# Designing a minibinder against a DUF6950 protein

The target is a DUF6950 domain-containing protein from Paracoccaceae.

Target sequence: MIRKTPGWQARLAACLSASARADFGFGQLDCALHGASALAAMTGVDLAAPYRGRYRTLRGGLRHLRRDGYADHIALAAAHLRRREPGEAPQPGDLAVVETEEGPALAVVQGASLYLRSPAGLGLLPVSRASIIFEVP

Starting minibinder: SRLERLRRLLDRLNESDGLPVVVPADLLEAVIDVLQRAAPHVHVIFKPVGRDGDEPLVRIRFASREERDAFKRAVEREIRRLQ

Modelled complex:
């Protein structure tokens, strides 16, 4: 059962700070791994563990996921986390799907913002940009 | 201390008139704290931009002058609260 553990707020803040100072790289720190790393920081469960360091392109990452039965990283998240209903308020630590030019990104809710990882850097966007919110209990 | 980091942050904001501000990476937790607590809806992008000697540097790019000014005012408020 995936659940936040005591001290998760500090671990999430540290994770976001590390992301802010790191370069983008598929398989190292990208728009999918950002959300997976935040989940791991909060809960100790790393859904991306089988994939880290095993791809260098978007297509390579998708190939690994599809071999395991997931259409993409959003499908992987959906297999393990409850999608909040429309009208349900997002909560700190939730994972949010944001549509981008590079495809769907898995962002992290913190405060009134989403932390989104892209090649341009780590960006803060309004939480209203989320198309799907996954609960992290 | 948190107050010392906020004062260093304000110094960096005052040293630049542009939308980007470059700060040492050790200030990032203070920046994120101010954004979360005191500067709602300020949009930034963080990007590493090299080093000054052994000191890692990060660029903070604000979406607008208005948002940069709002962030600066939030930093000033936090400093006053802690003094």
């Amino acid at each position: 059962m995936i659940r936040k553990t005591p001290g998760w707020q500090a671990r999430l803040a540290a994770c976001l700070s590390a992301s802010a100072r790191a370069d983008f790289g598929f398989g190292q720190l990208d728009c999918a791994l950002h959300g997976a790393s935040a989940l791991a920081a909060m809960t100790g469960v790393d859904l991306a563990a089988p994939y880290r360091g095993r791809y260098r392109t978007l297509r390579g990452g998708l190939r690994h996921l599809r071999r395991d039965g997931y259409a993409d990283h959003i499908a992987l998240a959906a297999a393990h986390l409850r999608r909040r209903e429309p009208g349900e308020a997002p909560q700190p630590g939730d994972l949010a799907v944001v549509e981008t030019e590079e495809g769907p990104a898995l962002a992290v809710v913190q405060g009134a913002s989403l932390y989104l990882r892209s090649p341009a850097g780590l960006g803060l966007l309004p939480v209203s940009r989320a198309s799907i919110i996954f609960e992290v209990p | 201390s948190r107050l010392e980091r906020l004062r260093r942050l304000l110094d960096r904001l005052n040293e630049s008139d542009g939308l980007p501000v470059v700060v040492p990476a050790d200030l990032l937790e203070a920046v994120i704290d101010v954004l979360q607590r005191a500067a709602p809806h300020v949009h930034v992008i963080f990007k590493p931009v090299g080093r000054d000697g052994d000191e890692p540097l990060v660029r903070i790019r604000f979406a607008s002058r208005e948002e940069r000014d709002a962030f600066k005012r939030a930093v000033e408020r936090e400093i006053r609260r802690l003094q």

Every structure here is modeled, and every effect on binding is a prediction drawn from those models, not a measurement.

## 1. The second strand

The starting binder has no reliable placement on the target. What happens if its second strand takes V44->F, F46->V, K47->Y and P48->F? This mutant is expected to be a weaker binder. It also lacks a dependable pose, so contacts cannot explain the decline, and the start remains the running best.

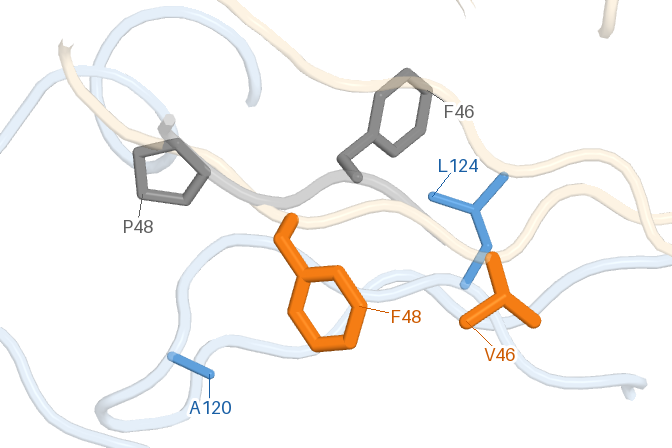
F46->V and P48->F near target A120 and L124, with the old binder laid onto the new pose; in close-ups, old side chains are gray, new ones orange and target residues blue. The close-ups each come from a single predicted structure, whose polar contacts are dashed; the text counts only contacts that most of the models share.

## 2. One helix and two strands

With no established contacts to lose, how does the binder take L28->I in its second helix, F46->L and P48->D in its second strand, and V58->I in its third? Predicted binding is about the same. The placement stays uncertain, and the start is kept.

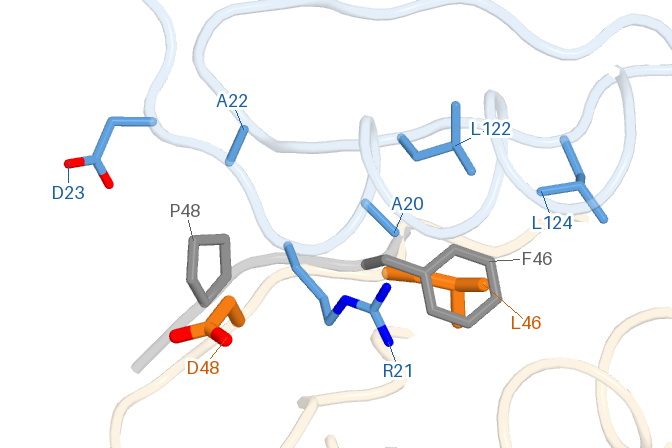
F46->L and P48->D near target A20, R21, A22, D23, L122 and L124.

## 3. Positions 29 and 43 to 45

What about E29->D in the binder's second helix, H43->L in a loop, and V44->M and I45->Q in the adjoining strand, none of which has a known partner yet? The result is expected to be a much stronger binder, and becomes the running best.

A credible interface appears. Binder D29 hydrogen-bonds to target S17, and binder L43 rests against target L124, L125 and P126. Binder M44 pairs its backbone with target L124, while binder Q45 lies against target A120 and G123. Strand pairing beside a nonpolar patch plausibly anchors the complex, though no single mutation can take the credit.

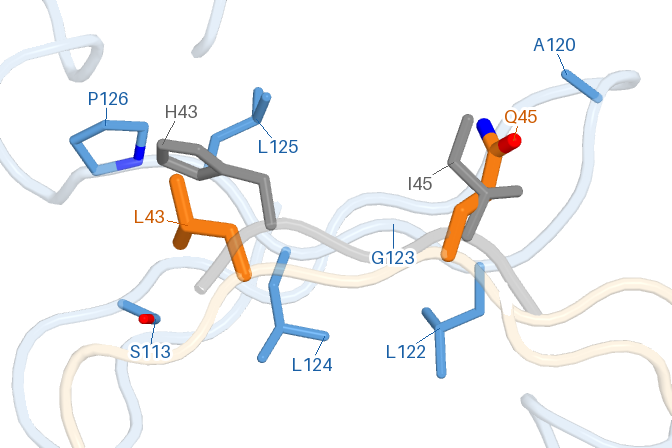
H43->L and I45->Q with target S113, A120 and L122 through P126.

## 4. Position 43

The binder's loop residue L43 touches target L124, L125 and P126. How does L43->F compare? Expect a much weaker binder, so leucine stays. Phenylalanine reaches the same residues, leaving the loss unexplained by contacts alone. Perhaps a flat, rigid ring fits this patch less well than a branched chain.

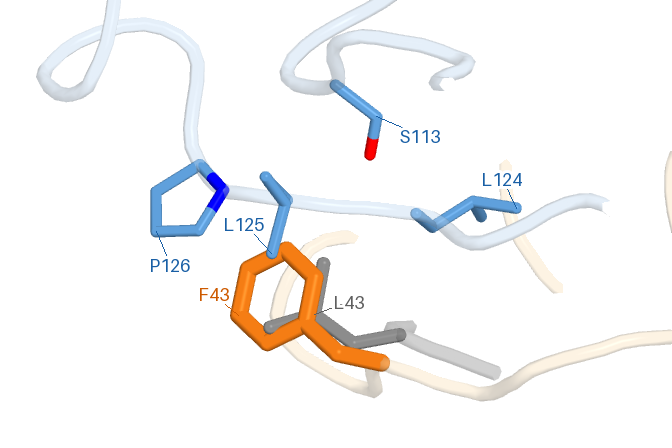
L43->F with target S113, L124, L125 and P126.

## 5. Position 32

I32, in the binder's second helix, leans on target S17. Since serine is polar, what does I32->N do? The mutant is expected to bind far more weakly and is set aside. Its pose becomes unreliable, suggesting that isoleucine supplies nonpolar packing, against the target or within the binder, that a small amide cannot.

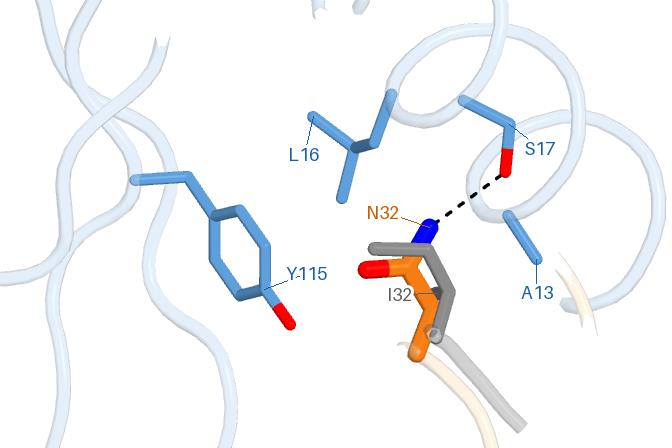
I32->N with target A13, L16, S17 and Y115.

## 6. Positions 28, 41, 43 and 48

Binder L28 touches target A20 and R21, binder H41 meets target A112, binder L43 covers target L124 to P126, and binder P48 meets target R21 and A22. What follows from L28->N, H41->F, L43->K and P48->S? A much weaker binder is expected, and the running best stands. No clear pose survives. Making three nonpolar contact residues polar may be responsible, but the effects cannot be separated.

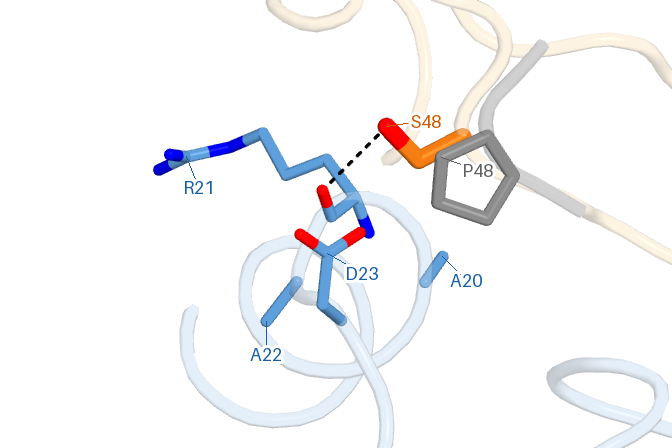
P48->S with target A20, R21, A22 and D23.

## 7. Position 46

F46, in the binder's second strand, contacts target A20, L122 and L124 and forms a backbone hydrogen bond with that L122. Can F46->D do the same job? This mutant is expected to be a far weaker binder and is dropped. The model no longer places it reliably. Aspartate has the same backbone groups, so the likely trouble is a charge replacing a ring among nonpolar neighbors.

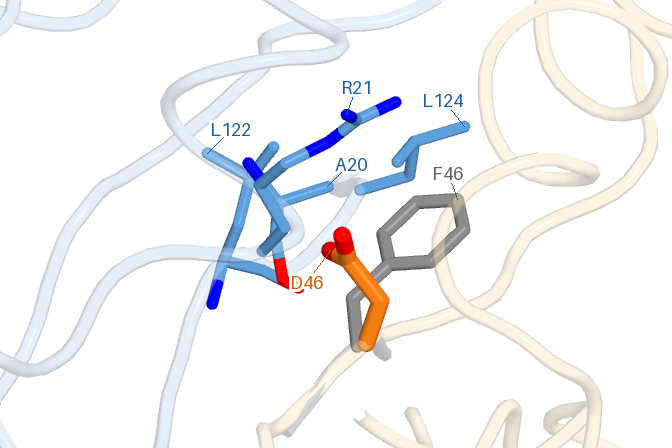
F46->D near target A20, R21, L122 and L124, with the mutant laid onto the earlier design's pose.

## 8. Position 56

P56, in the binder's third strand, has no lasting contact with the target. Does P56->K matter? Expected binding is essentially unchanged, and proline is retained. Lysine finds no consistent partner either, which probably explains the tolerance.

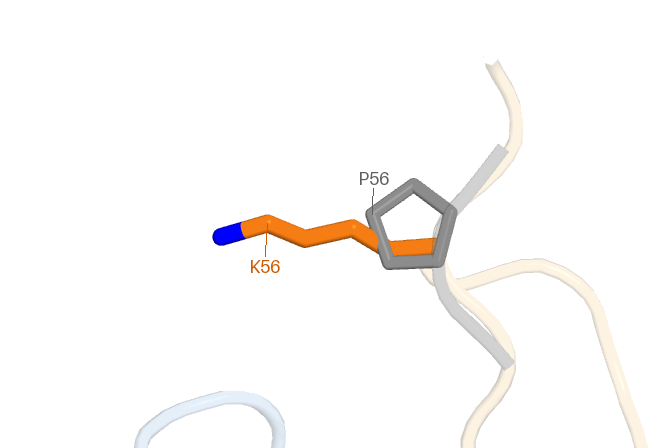
P56->K, with no target residue close enough to be drawn.

## 9. Positions 29, 42, 43 and 48

Binder D29 bonds to target S17, and the binder's loop residue V42 grazes target S113 and L124. Binder L43 still covers target L124 to P126, and binder P48 target R21 and A22. How do D29->E, V42->A, L43->V and P48->F fare together? They are expected to give a weaker binder and are not kept.

Binder E29 now touches target A13 and A14, and binder F48 target A20 and R21. Binder A42 and L35 gain backbone hydrogen bonds to target S113 and Q110, respectively. However, binder V43 holds no steady contact, and binder L28 leaves target A20 and R21. The lost packing may outweigh the new bonds.

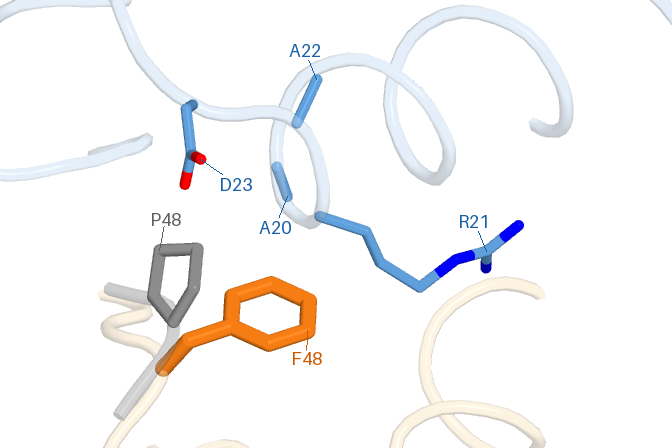
P48->F with target A20, R21, A22 and D23.

## 10. Position 44

The binder's strand residue M44 pairs with target L124 through its backbone. Does the side chain matter, as in M44->Y? The mutant is expected to be a much weaker binder, so methionine remains. The pose is no longer dependable. The backbone bond does not explain this, but a bulky ring may crowd the strands where flexible methionine fits.

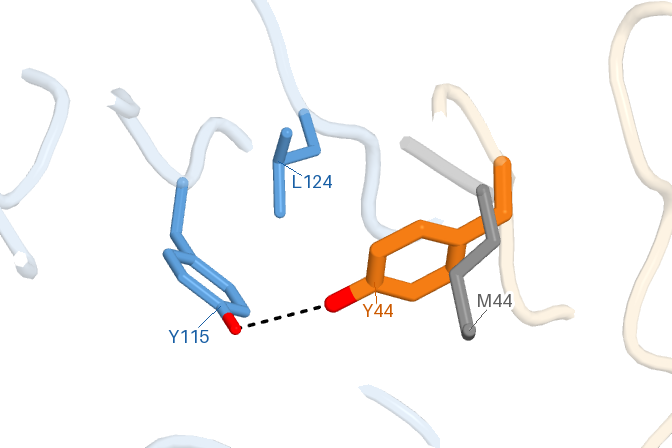
M44->Y with target Y115 and L124.

## 11. Positions 25, 28, 41 and 43

In the binder's second helix, A25 touches target R21 and bonds to it through the backbone, while L28 meets target A20 and R21. In the binder's loop, H41 meets target A112, and L43 target L124 to P126. What do A25->E, L28->F, H41->Q and L43->R bring? The expectation is a far weaker binder, which is discarded.

The pose shifts. Binder E25 forms a salt bridge with target R21, binder F28 meets target A20 and L122, and binder Q41 meets target P126. Binder R43 touches target L125 but sits near the positive target R129, and binder D29 and I32 both leave target S17. Repulsion and displacement plausibly cost more than the salt bridge returns.

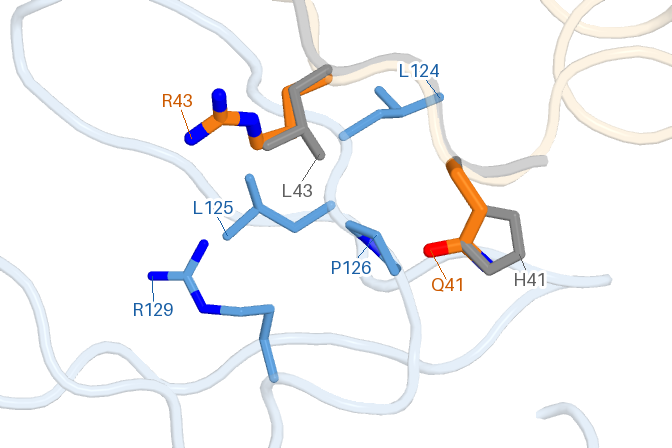
L43->R and H41->Q with target L124, L125, P126 and R129, the old binder laid onto the new pose.

## 12. Position 46 again

Binder F46 lies among target A20, L122 and L124. Glutamate reaches farther than aspartate, so does F46->E behave differently? It too is expected to be a much weaker binder, and phenylalanine stays. Again there is no trustworthy pose, which suggests that this nonpolar site disfavors an acid of either length.

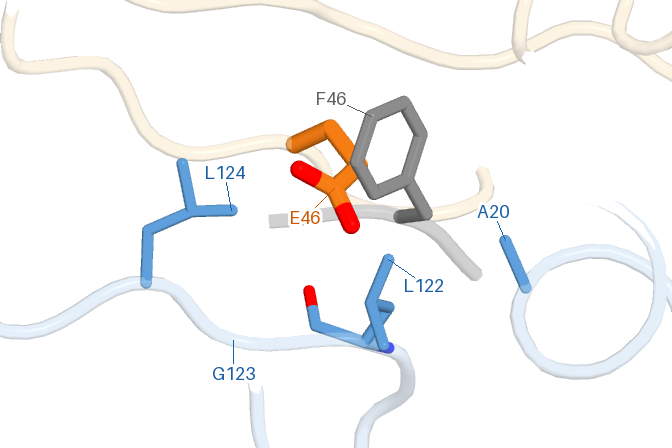
F46->E with target A20, L122, G123 and L124.

## 13. Position 29

How much rides on the hydrogen bond from binder D29 to target S17, and what does D29->T do? Predicted strength hardly moves, and aspartate is kept. Threonine only brushes target A13, A14 and S17. Binder L28 picks up target S17 and binder I32 target A13, while some contacts at binder A25, Q45 and P48 lapse. The hydrogen bond seems replaceable.

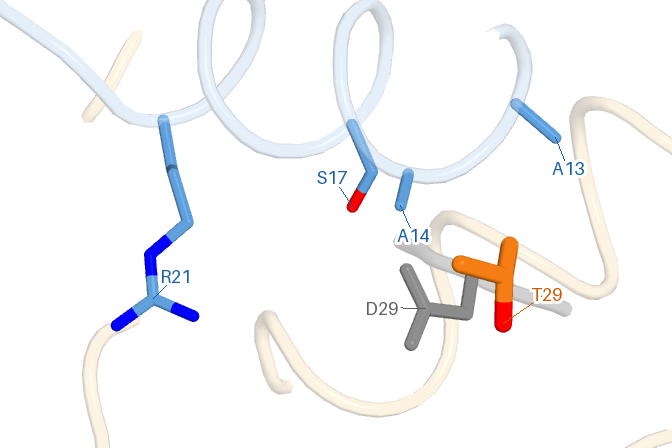
D29->T with target A13, A14, S17 and R21.

## 14. Position 36

Q36, in the binder's second helix, touches and hydrogen-bonds to target Q110. What comes of giving up that bond with Q36->F? This mutant is expected to be a much stronger binder, and takes over as the running best.

The ring nestles among target L12, A13, L16, Q110 and Y115, between a helix and strands. Binder I32 gains target A13 and binder P40 pairs its backbone with target A112, although binder F46 loses target L124. Filling this largely nonpolar pocket is probably worth more than one polar bond.

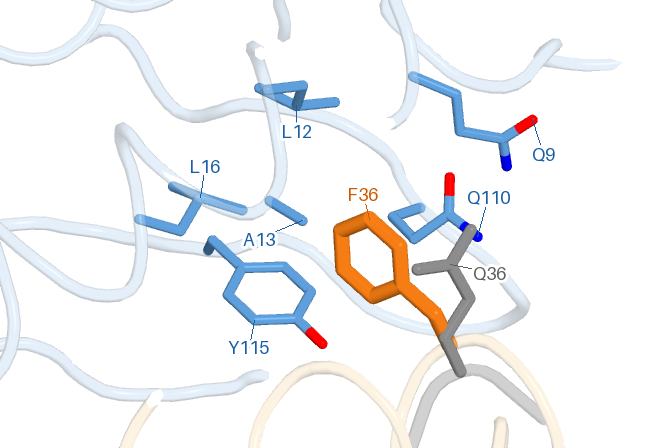
Q36->F with target Q9, L12, A13, L16, Q110 and Y115.

## 15. Position 28

The binder's helix residue L28 rests against target A20 and R21. Can its isomer, through L28->I, make a difference? A stronger binder is expected, and it becomes the running best. Isoleucine contacts target S17 and R21, while binder P40 loses a backbone bond to target S113. Branching nearer the backbone may seat the two helices better. The same mutation was in mutant 2, where other changes and an uncertain pose could have masked it.

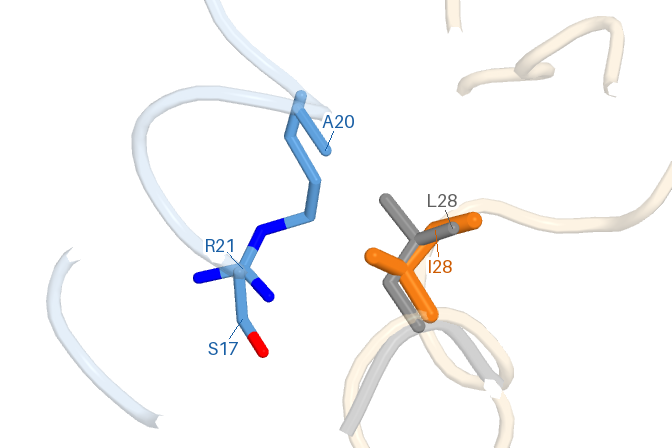
L28->I with target S17, A20 and R21.

## 16. Positions 29, 36, 46 and 47

Binder D29 now has a salt bridge to target R21 as well as its bond to target S17. Binder F36 fills the pocket by target L16 and Y115, binder F46 meets target A20 and L122, and binder K47 skims target P119 and A120. What of D29->A, F36->S, F46->K and K47->Y? The combination is expected to be a far weaker binder and goes no further. Its placement is uncertain. Losing both rings is a likely cause, though individual effects are unresolved.

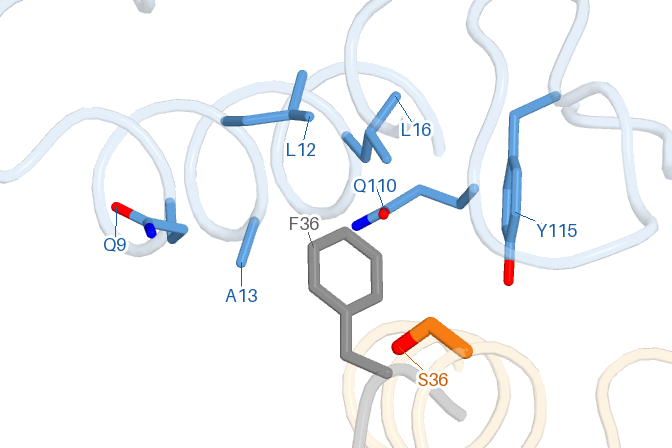
F36->S with target Q9, L12, A13, L16, Q110 and Y115.

## 17. Position 45

The binder's strand residue Q45 lies against target A120 and G123. How does Q45->R change things? The mutant is expected to bind about equally well, and glutamine stays. Arginine keeps only the contact with target G123. Its charged tip can presumably reach solvent at little cost.

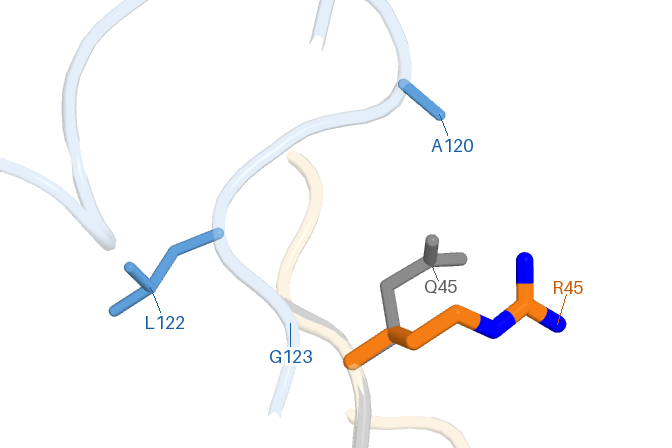
Q45->R with target A120, L122 and G123.

## 18. Positions 29, 35, 43 and 45

Binder D29 engages target S17 and R21, and the binder's helix residue L35 touches target L124. Binder L43 covers target L124 to P126, and binder Q45 meets target A120 and G123. Where do D29->M, L35->F, L43->T and Q45->M lead? To what is expected to be a much weaker binder, leaving the running best in place. No reliable pose emerges. Changing both leucines around target L124 may spoil the fit, but neither change is isolated.

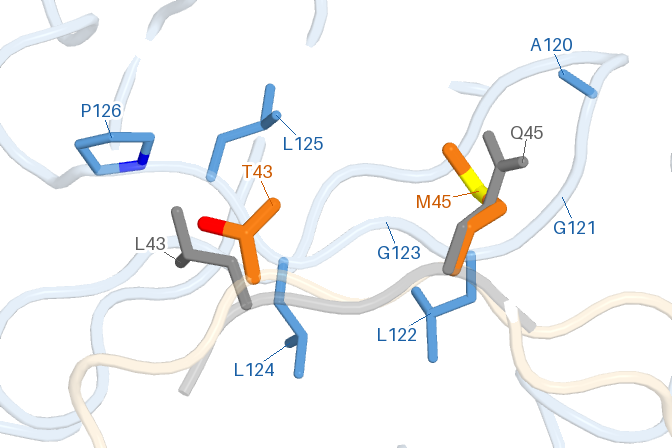
Q45->M and L43->T with target A120 through P126.

## 19. Position 36 again

Binder F36 contacts target A13, L16, Q110 and Y115. What does an added hydroxyl, F36->Y, do? The mutant is expected to be neither clearly stronger nor weaker, and phenylalanine is retained.

Tyrosine lies against target Q110 and G111 instead. Binder I32 trades target A13 for L16, binder F46 regains target L124, and binder K47 bonds to the backbone of target P119. Binder D29 loses its salt bridge and binder P40 its backbone pairing. These exchanges appear to balance.

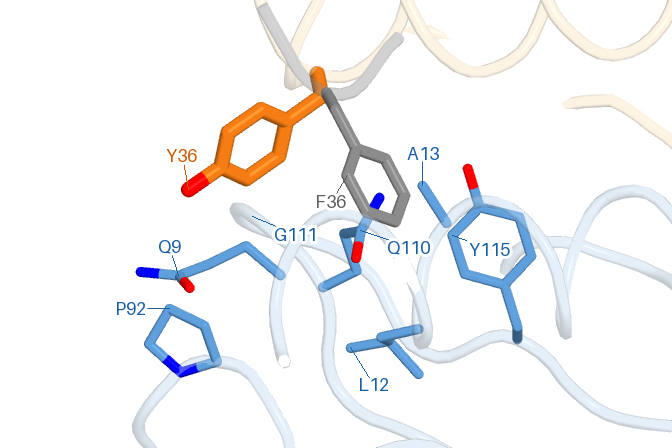
F36->Y with target Q9, L12, A13, Q110, G111 and Y115.

## The best design and what this target wants

Mutant 15 is the best overall, carrying L28->I, E29->D, Q36->F, H43->L, V44->M and I45->Q. It has a confidently modeled interface and is expected to be a much stronger binder than the start.

Final sequence: SRLERLRRLLDRLNESDGLPVVVPADLIDAVIDVLFRAAPHVLMQFKPVGRDGDEPLVRIRFASREERDAFKRAVEREIRRLQ

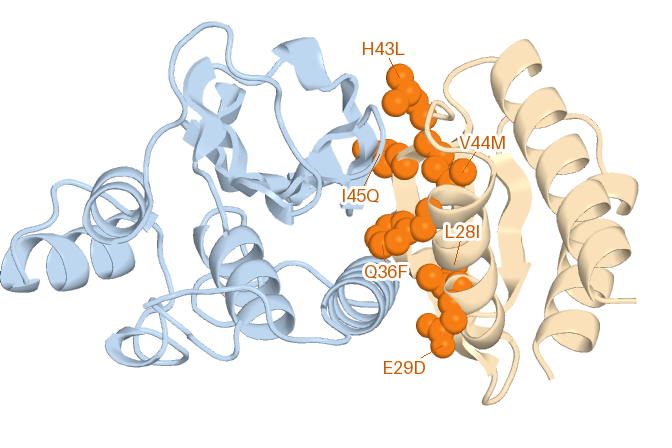
The final complex, with the target pale blue, the binder pale orange and side chains that differ from the start as orange spheres.

The predictions favor a binder that lays a helix against the target's helix and pairs a strand with target L122 and L124. On the binder's helix, they prefer isoleucine at 28 and 32, near target S17, and an aromatic ring at 36, by target Q110 and Y115. In its loop and strand, they favor leucine at 43 over target L124 to P126, methionine rather than tyrosine at 44, and phenylalanine at 46 against target A20 and L122.

Binder position 29 accepts aspartate or threonine, 45 glutamine or arginine, and 56 proline or lysine. The models argue against acids at binder position 46, asparagine at 32 and phenylalanine at 43. Less certainly, since it was tried only alongside other mutations, they also disfavor a positive charge at binder position 43, near target R129.